Target, a SnoaL-like domain-containing protein from Bacteroidota: MNTQQVANRLVELCRQGENMQALKELYAQDIVSKEMPGSPNEVTSGIDAVIKKSEDWYASVEEYHGGEISEPVVAENHFSCTMKMDCTFKEQGRMQIEEVCVYKVNDGKITEEQFFYSMPN

Starting design, a 65-residue minibinder: GLIPLFPLLVVRHVMPEMTDERVRELFRRVARTQSREAMRDFVEYFKAVNDNEAAIRFLERFLRQ

Computed backbone of the complex, before any changes:
């Protein structure tokens, strides 16, 4: 798969709520996942650790109310999209989440991801 | 300014470290009150019962805002 095909497939799976399938199908074994600089979990390496991070996130959610994923924007071996989610969290109630997601593709697999959102100064 | 952002970033970055029931109770109080005092109480108790320095440093950033 080329970068555009990977991007289209990721967005398709995420729109269907098949986020764990996207990890299984599209992520490299040596994936590097990055949060905003200064976060306690800034870098997560390896598919098992990324799966664990995703599982912890879903475990914190009580109810999903909806969301929106932009069409992907592709440049050579990178693509980006925005993701918006409206969720009720078990401990904190209802919140809206919005982020920019950037992905690097190599040999038909996502090898890096990074998420961007507001942080304290 | 950052109190509405605080619960989201705690859920995103700190939640796996919140195994203590009192920590979770104090975190729920932040949502209920939306106050800096509740946030401070949560952060101070988290620091007292956890030894994850990266999580502690991250939470302390909110007290300085």
């Amino acid at each position: 798969m080329n970068t555009q095909q990977v991007a289209n497939r990721l967005v398709e799976l995420c729109r269907q709520g098949e986020n764990m399938q996207a990890l299984k199908e599209l992520y490299a074994q040596d994936i590097v996942s990055k949060e905003m600089p200064g976060s306690p979990n800034e870098v997560t390496s390896g598919i098992d650790a990324v799966i664990k991070k995703s599982e912890d996130w879903y475990a914190s959610v009580e109810e999903y109310h909806g969301g929106e994923i932009s069409e992907p924007v592709v440049a050579e071996n990178h693509f980006s999209c925005t993701m918006k989610m409206d969720c009720t969290f078990k401990e904190q109630g209802r919140m809206q989440i919005e982020e920019v997601c950037v992905y690097k593709v190599n040999d038909g697999k996502i090898t890096e991801e990074q998420f961007f959102y507001s942080m304290p100064n | 300014g950052l109190i509405p952002l605080f619960p989201l970033l705690v859920v995103r970055h700190v939640m796996p470290e919140m195994t203590d029931e009192r920590v979770r109770e104090l975190f729920r109080r932040v949502a209920r009150t939306q106050s800096r005092e509740a946030m401070r109480d949560f952060v101070e108790y988290f620091k007292a019962v956890n030894d994850n320095e990266a999580a502690i440093r991250f939470l302390e950033r909110f007290l300085r805002q």

The site was built largely from target loops. Binder helix 1 lay across target Trp57, Phe89, Met95, Ile97 and Tyr117, and its Arg12 formed salt bridges with target Glu35 and Glu99. Helix 2 met target Glu91 and Gln92, while helix 4 covered the loops around target Pro40 and Pro120. All structures and outcomes described here were predicted by a model, and none was measured.

## Mutant 1

L5I/F27Q ranked far worse than the starting design, the first incumbent. Binder Leu5 had rested against target Ser118 and Met119, and binder Phe27 against target Glu91 and Gln92. The mutant could not be placed reliably, leaving the effects of a β-branched isoleucine and a polar glutamine unresolved.

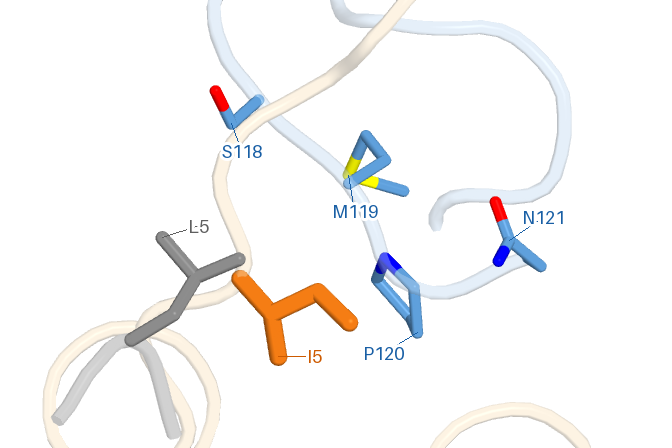
L5I overlaid on the incumbent's pose, with the old side chain gray, the new one orange and target Ser118 to Asn121 blue. Only one of the repeated predictions is pictured each time, with dashes for its possible hydrogen bonds; the text goes by what most predictions agree on, which may be fewer bonds.

## Mutant 2

L5R/M15R/A55V was predicted to weaken binding greatly. Binder Leu5 had lain against target Met119 and binder Met15 against target Glu91, while binder Ala55 had grazed target Pro40. No dependable complex emerged. A charge may fit poorly beside the target methionine, but it was not tested alone.

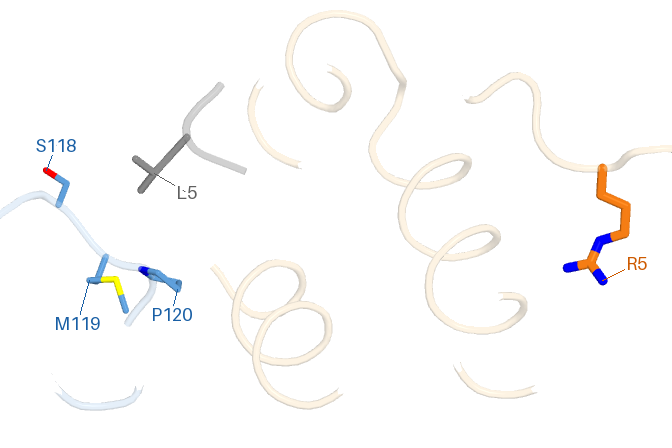
L5R superimposed on the incumbent's pose, beside target Ser118, Met119 and Pro120.

## Mutant 3

L5R/V11P/F27L came out far behind in the prediction, with no trustworthy binding mode. Binder Val11 had nestled against target Trp57 and Phe89. Proline lacks the amide hydrogen needed within a helix and may have distorted helix 1, although the other mutations could have contributed.

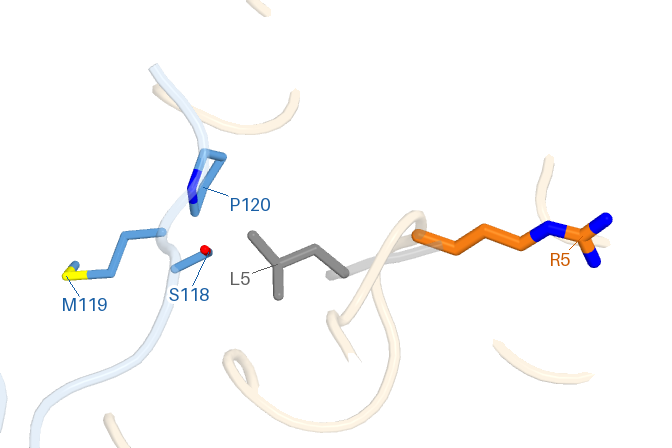
L5R with target Ser118, Met119 and Pro120.

## Mutant 4

L8R/H13F ranked worse, and its position on the target was uncertain. Binder Leu8 had touched target Ile97, and binder His13 had hydrogen-bonded to target Asn41 and Tyr117. Phenylalanine cannot form those side-chain bonds, and arginine brings charge to a nonpolar contact, so either could have been costly.

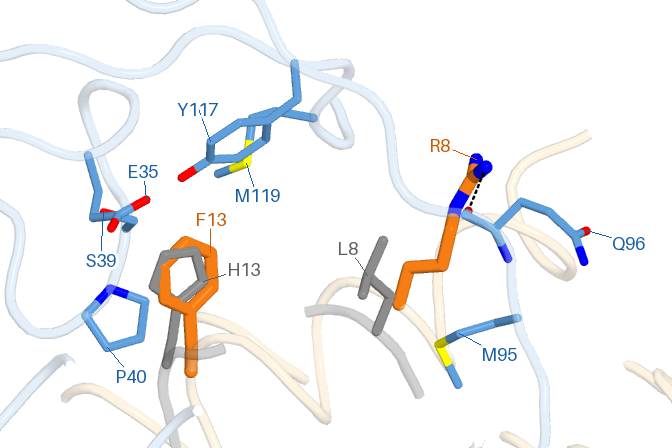
H13F and L8R among target residues including Glu35, Pro40, Met95 and Tyr117.

## Mutant 5

With F27Y/R28E, predicted binding was severely impaired. Binder Phe27 had leaned on target Glu91 and Gln92, and binder Arg28 had formed a salt bridge with that glutamate. Reversing the charge plausibly caused repulsion, though there was no reliable structure to confirm it.

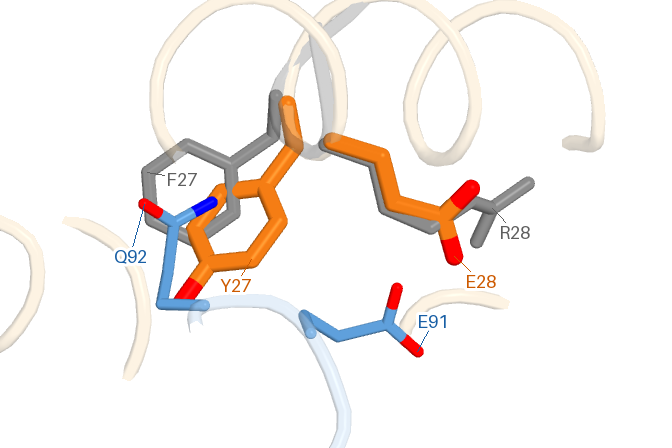
F27Y and R28E overlaid on the incumbent's pose, near target Glu91 and Gln92.

## Mutant 6

F27L/R61E fell far behind in the prediction and could not be docked with confidence. Binder Arg61 had hydrogen-bonded to the backbone of target Gly38 and Pro120. A glutamate side chain cannot donate to backbone carbonyls, which offered one possible explanation.

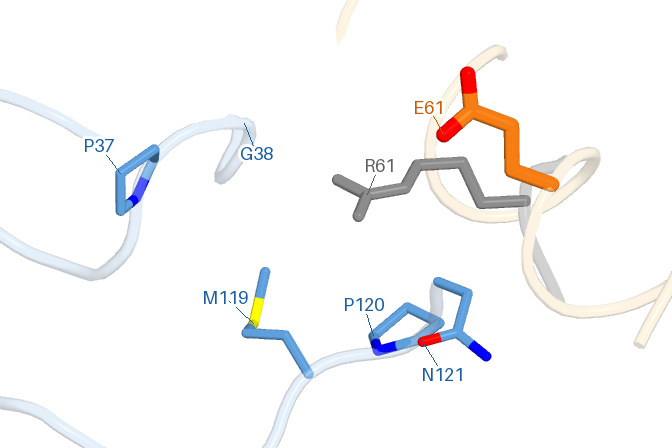
R61E placed on the incumbent's pose, with target Pro37, Gly38 and Met119 to Asn121.

## Mutant 7

P7L/F27L ranked far better and became the incumbent. Binder Leu7 lay against target Gln92, as the proline had, and added a hydrogen bond to it through its own backbone. Binder Leu27 stayed against target Glu91 and Gln92 but lost its backbone bond to the latter. Binder Leu5 and Leu8 gained contacts with target Pro120 and Met95 respectively, while some others lapsed, including the bond from binder Arg61 to target Gly38.

Replacing proline may have let helix 1 settle more favorably. F27L had also appeared in mutants 3 and 6, so the mutations accompanying it evidently mattered.

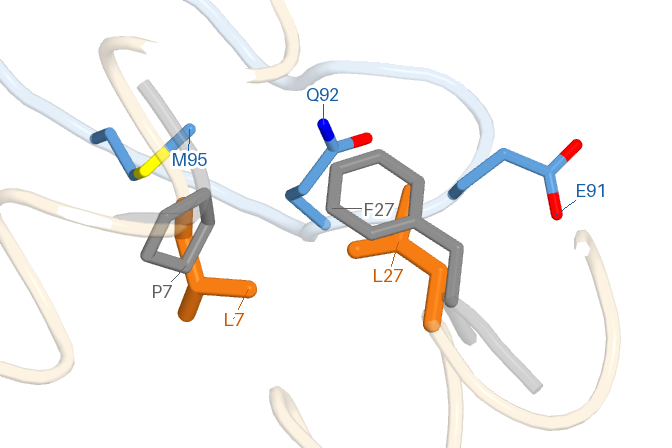
F27L and P7L beside target Glu91, Gln92 and Met95.

## Mutant 8

H13Y/R61L was predicted to impair binding heavily and gave no dependable complex. Binder His13 had fitted against target Glu35, Ser39 and Pro40 while bonding to target Tyr117, and tyrosine may have been too large there. Leucine also could not reproduce the bond from binder Arg61 to the backbone of target Pro120.

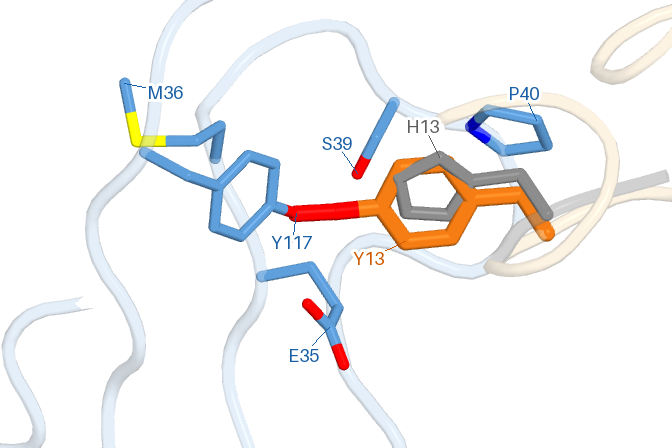
H13Y amid target Glu35, Met36, Ser39, Pro40 and Tyr117.

## Mutant 9

A55L/F58P ranked much worse, with its placement unresolved. Binder Ala55 had only brushed target Pro40, whereas binder Phe58 had spanned target Ser39, Pro40 and Met119. Proline removed that bridging ring and probably disturbed helix 4.

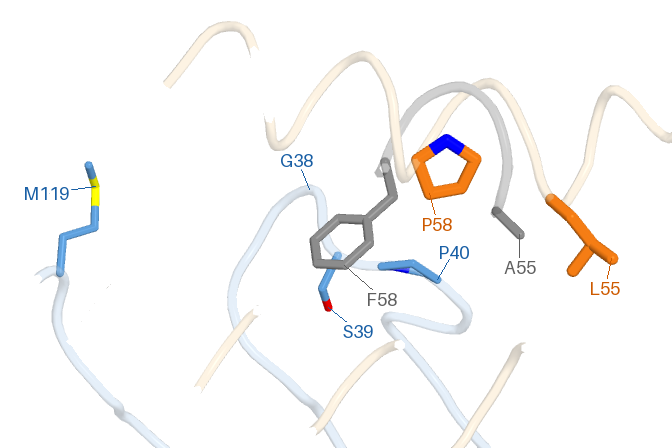
F58P and A55L with target Gly38, Ser39, Pro40 and Met119.

## Mutant 10

L8M/F62L came out behind in the prediction. Binder Leu8 had sat against target Met95 and Ile97, which the more flexible methionine only skimmed. Binder Leu62 kept the contact with target Pro120, but binder Arg12 lost a hydrogen bond to target Tyr117. Looser seating of helix 1 was a plausible cause.

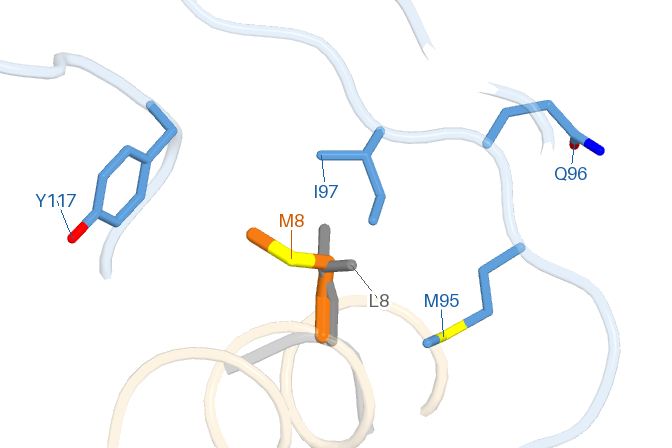
L8M near target Met95, Gln96, Ile97 and Tyr117.

## Mutant 11

P4R/A55L was predicted to strengthen binding, and both mutations were carried forward. Binder Pro4 had hardly reached target Met95, but the arginine hydrogen-bonded to the backbone of target Gln96. Binder Leu55 made fuller contact with target Pro40 than alanine had, and binder Arg61 regained its bond to target Gly38. Either mutation could have supplied the gain. The tolerance for leucine here pointed to F58P as the likelier problem in mutant 9.

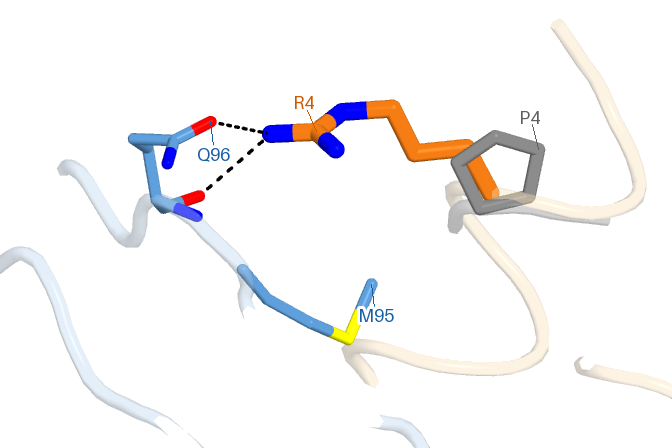
P4R beside target Met95 and Gln96.

## Mutant 12

V11A/M18L/L55V came out ahead in the prediction and replaced the incumbent. Binder Ala11 kept valine's contact with target Phe89 but not with target Gln92, and binder Val55 still covered target Pro40. Binder loop position 18 made no lasting target contact before or after. Binder Met15 newly reached target Ser60, perhaps because smaller side chains let the binder shift, but the contacts did not clearly explain the gain.

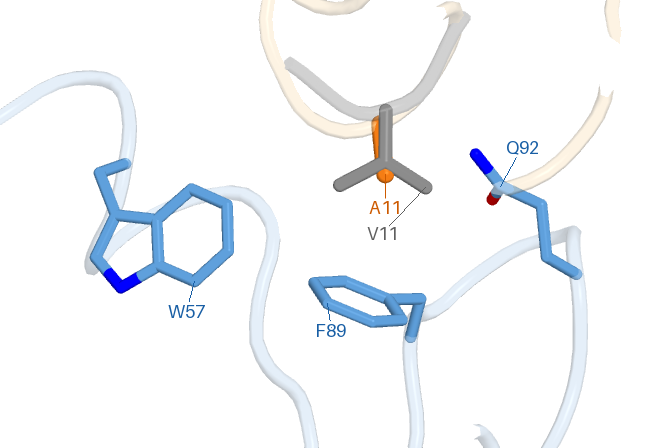
V11A with target Trp57, Phe89 and Gln92.

## Mutant 13

For R24A/A31L/F58Y, the ranking was far worse. Shortening binder Arg24 nearly removed its contact with target Glu91, whereas binder Leu31 and Tyr58 kept their predecessors' partners. Binder Leu7 lost both its packing and its backbone bond with target Gln92, and binder Arg28 its packing against target Glu91. A looser hold on that loop may have outweighed contacts gained elsewhere.

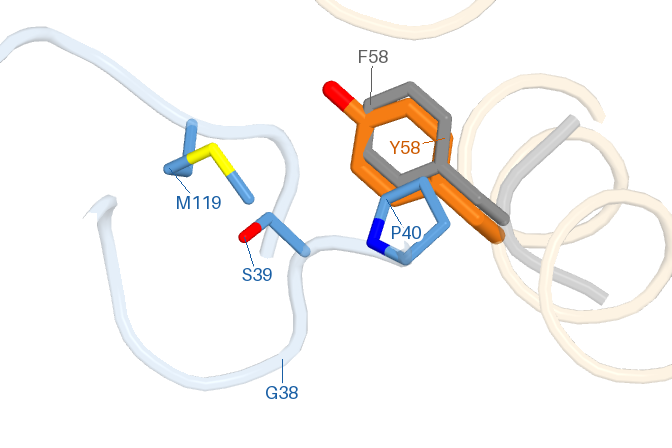
F58Y beside target Gly38, Ser39, Pro40 and Met119.

## Mutant 14

L27K/R61K was predicted to weaken binding sharply. Binder Lys27 added hydrogen bonds to target Gln92 and the backbone of target Glu91. Binder Lys61 still touched target Pro120 but lacked arginine's bonds to the target backbone at Gly38 and Pro120, possibly because one amine cannot span both as a guanidinium can. Helix 1 also lost contact with target Asp56 and Ser60.

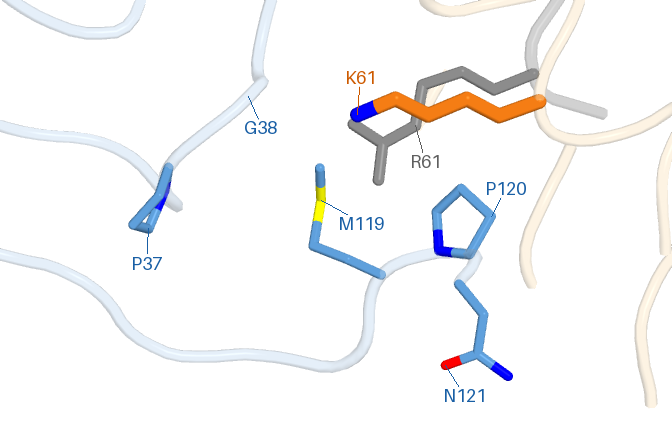
R61K near target Pro37, Gly38 and Met119 to Asn121.

## Mutant 15

L7P/L8R/V49T ended far behind in the prediction. Binder Pro7 kept leucine's contacts with target Gln92 and Met95, binder Arg8 touched target Met95 and Ile97, and binder position 49 still had no steady partner. Binder Leu5 and Gln65 slipped off target Pro120. These modest changes did not readily explain so large a drop, though proline's rigidity or charge on a nonpolar patch may have contributed.

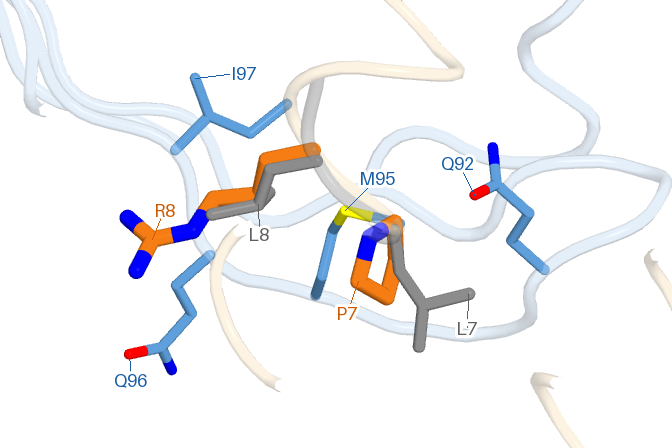
L7P and L8R with target Gln92, Met95, Gln96 and Ile97.

## Mutant 16

L9I/R24H ranked far worse than the incumbent. Binder Ile9 kept leucine's contact with target Tyr117 but no longer reached target Met119, while binder His24 added a hydrogen bond to target Glu91. Helix 1 also lost its backbone bond to target Gln92 and its contacts with target Asp56 and Ser60, suggesting that β-branching may have unseated it.

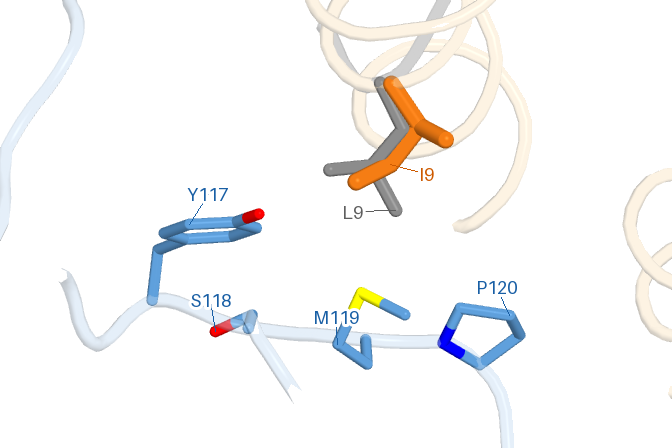
L9I beside target Tyr117 to Pro120.

## Final design

Mutant 12 was the best overall. It carried P4R/P7L/V11A/M18L/F27L/A55V relative to the start, ranked far better than that design and had a confidently predicted interface.

Final sequence: GLIRLFLLLVARHVMPELTDERVRELLRRVARTQSREAMRDFVEYFKAVNDNEAVIRFLERFLRQ

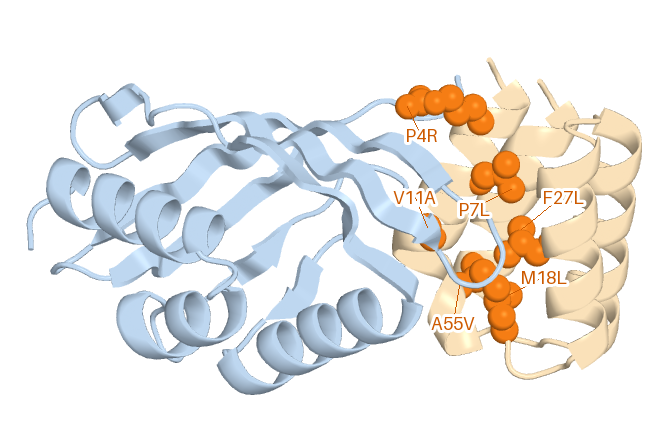
The final complex, with the target pale blue, the binder pale orange and side chains that differ from the start as orange spheres.

## What the predictions favored

On binder helix 1, the predictions favored leucines at positions 5 and 9 against the target stretch from Tyr117 to Pro120, and at 7 and 8 against target Met95. Alanine sufficed at 11, beside target Phe89. Polar contacts came from binder Arg4 to the backbone of target Gln96, binder His13 to target Asn41 and Tyr117, and binder Arg12, which was never varied, to target Glu35 and Glu99.

On helix 2, the preferred design set binder Leu27, Arg24 and Arg28 against target Glu91. On helix 4, it covered target Pro40 and Pro120 with nonpolar binder Val55, Phe58 and Phe62, while binder Arg61 donated hydrogen bonds to both target loops.

The predictions disfavored mutants with proline at binder positions 7, 11 or 58, arginine at 5 or 8, isoleucine at 5 or 9, larger rings at 13, or replacements for binder Arg24, Arg28 or Arg61. Every mutant combined mutations, so these preferences remained inferences. Overall, the predictions favored keeping helix 1 well seated and the arginine contacts intact over adding hydrogen bonds at their expense.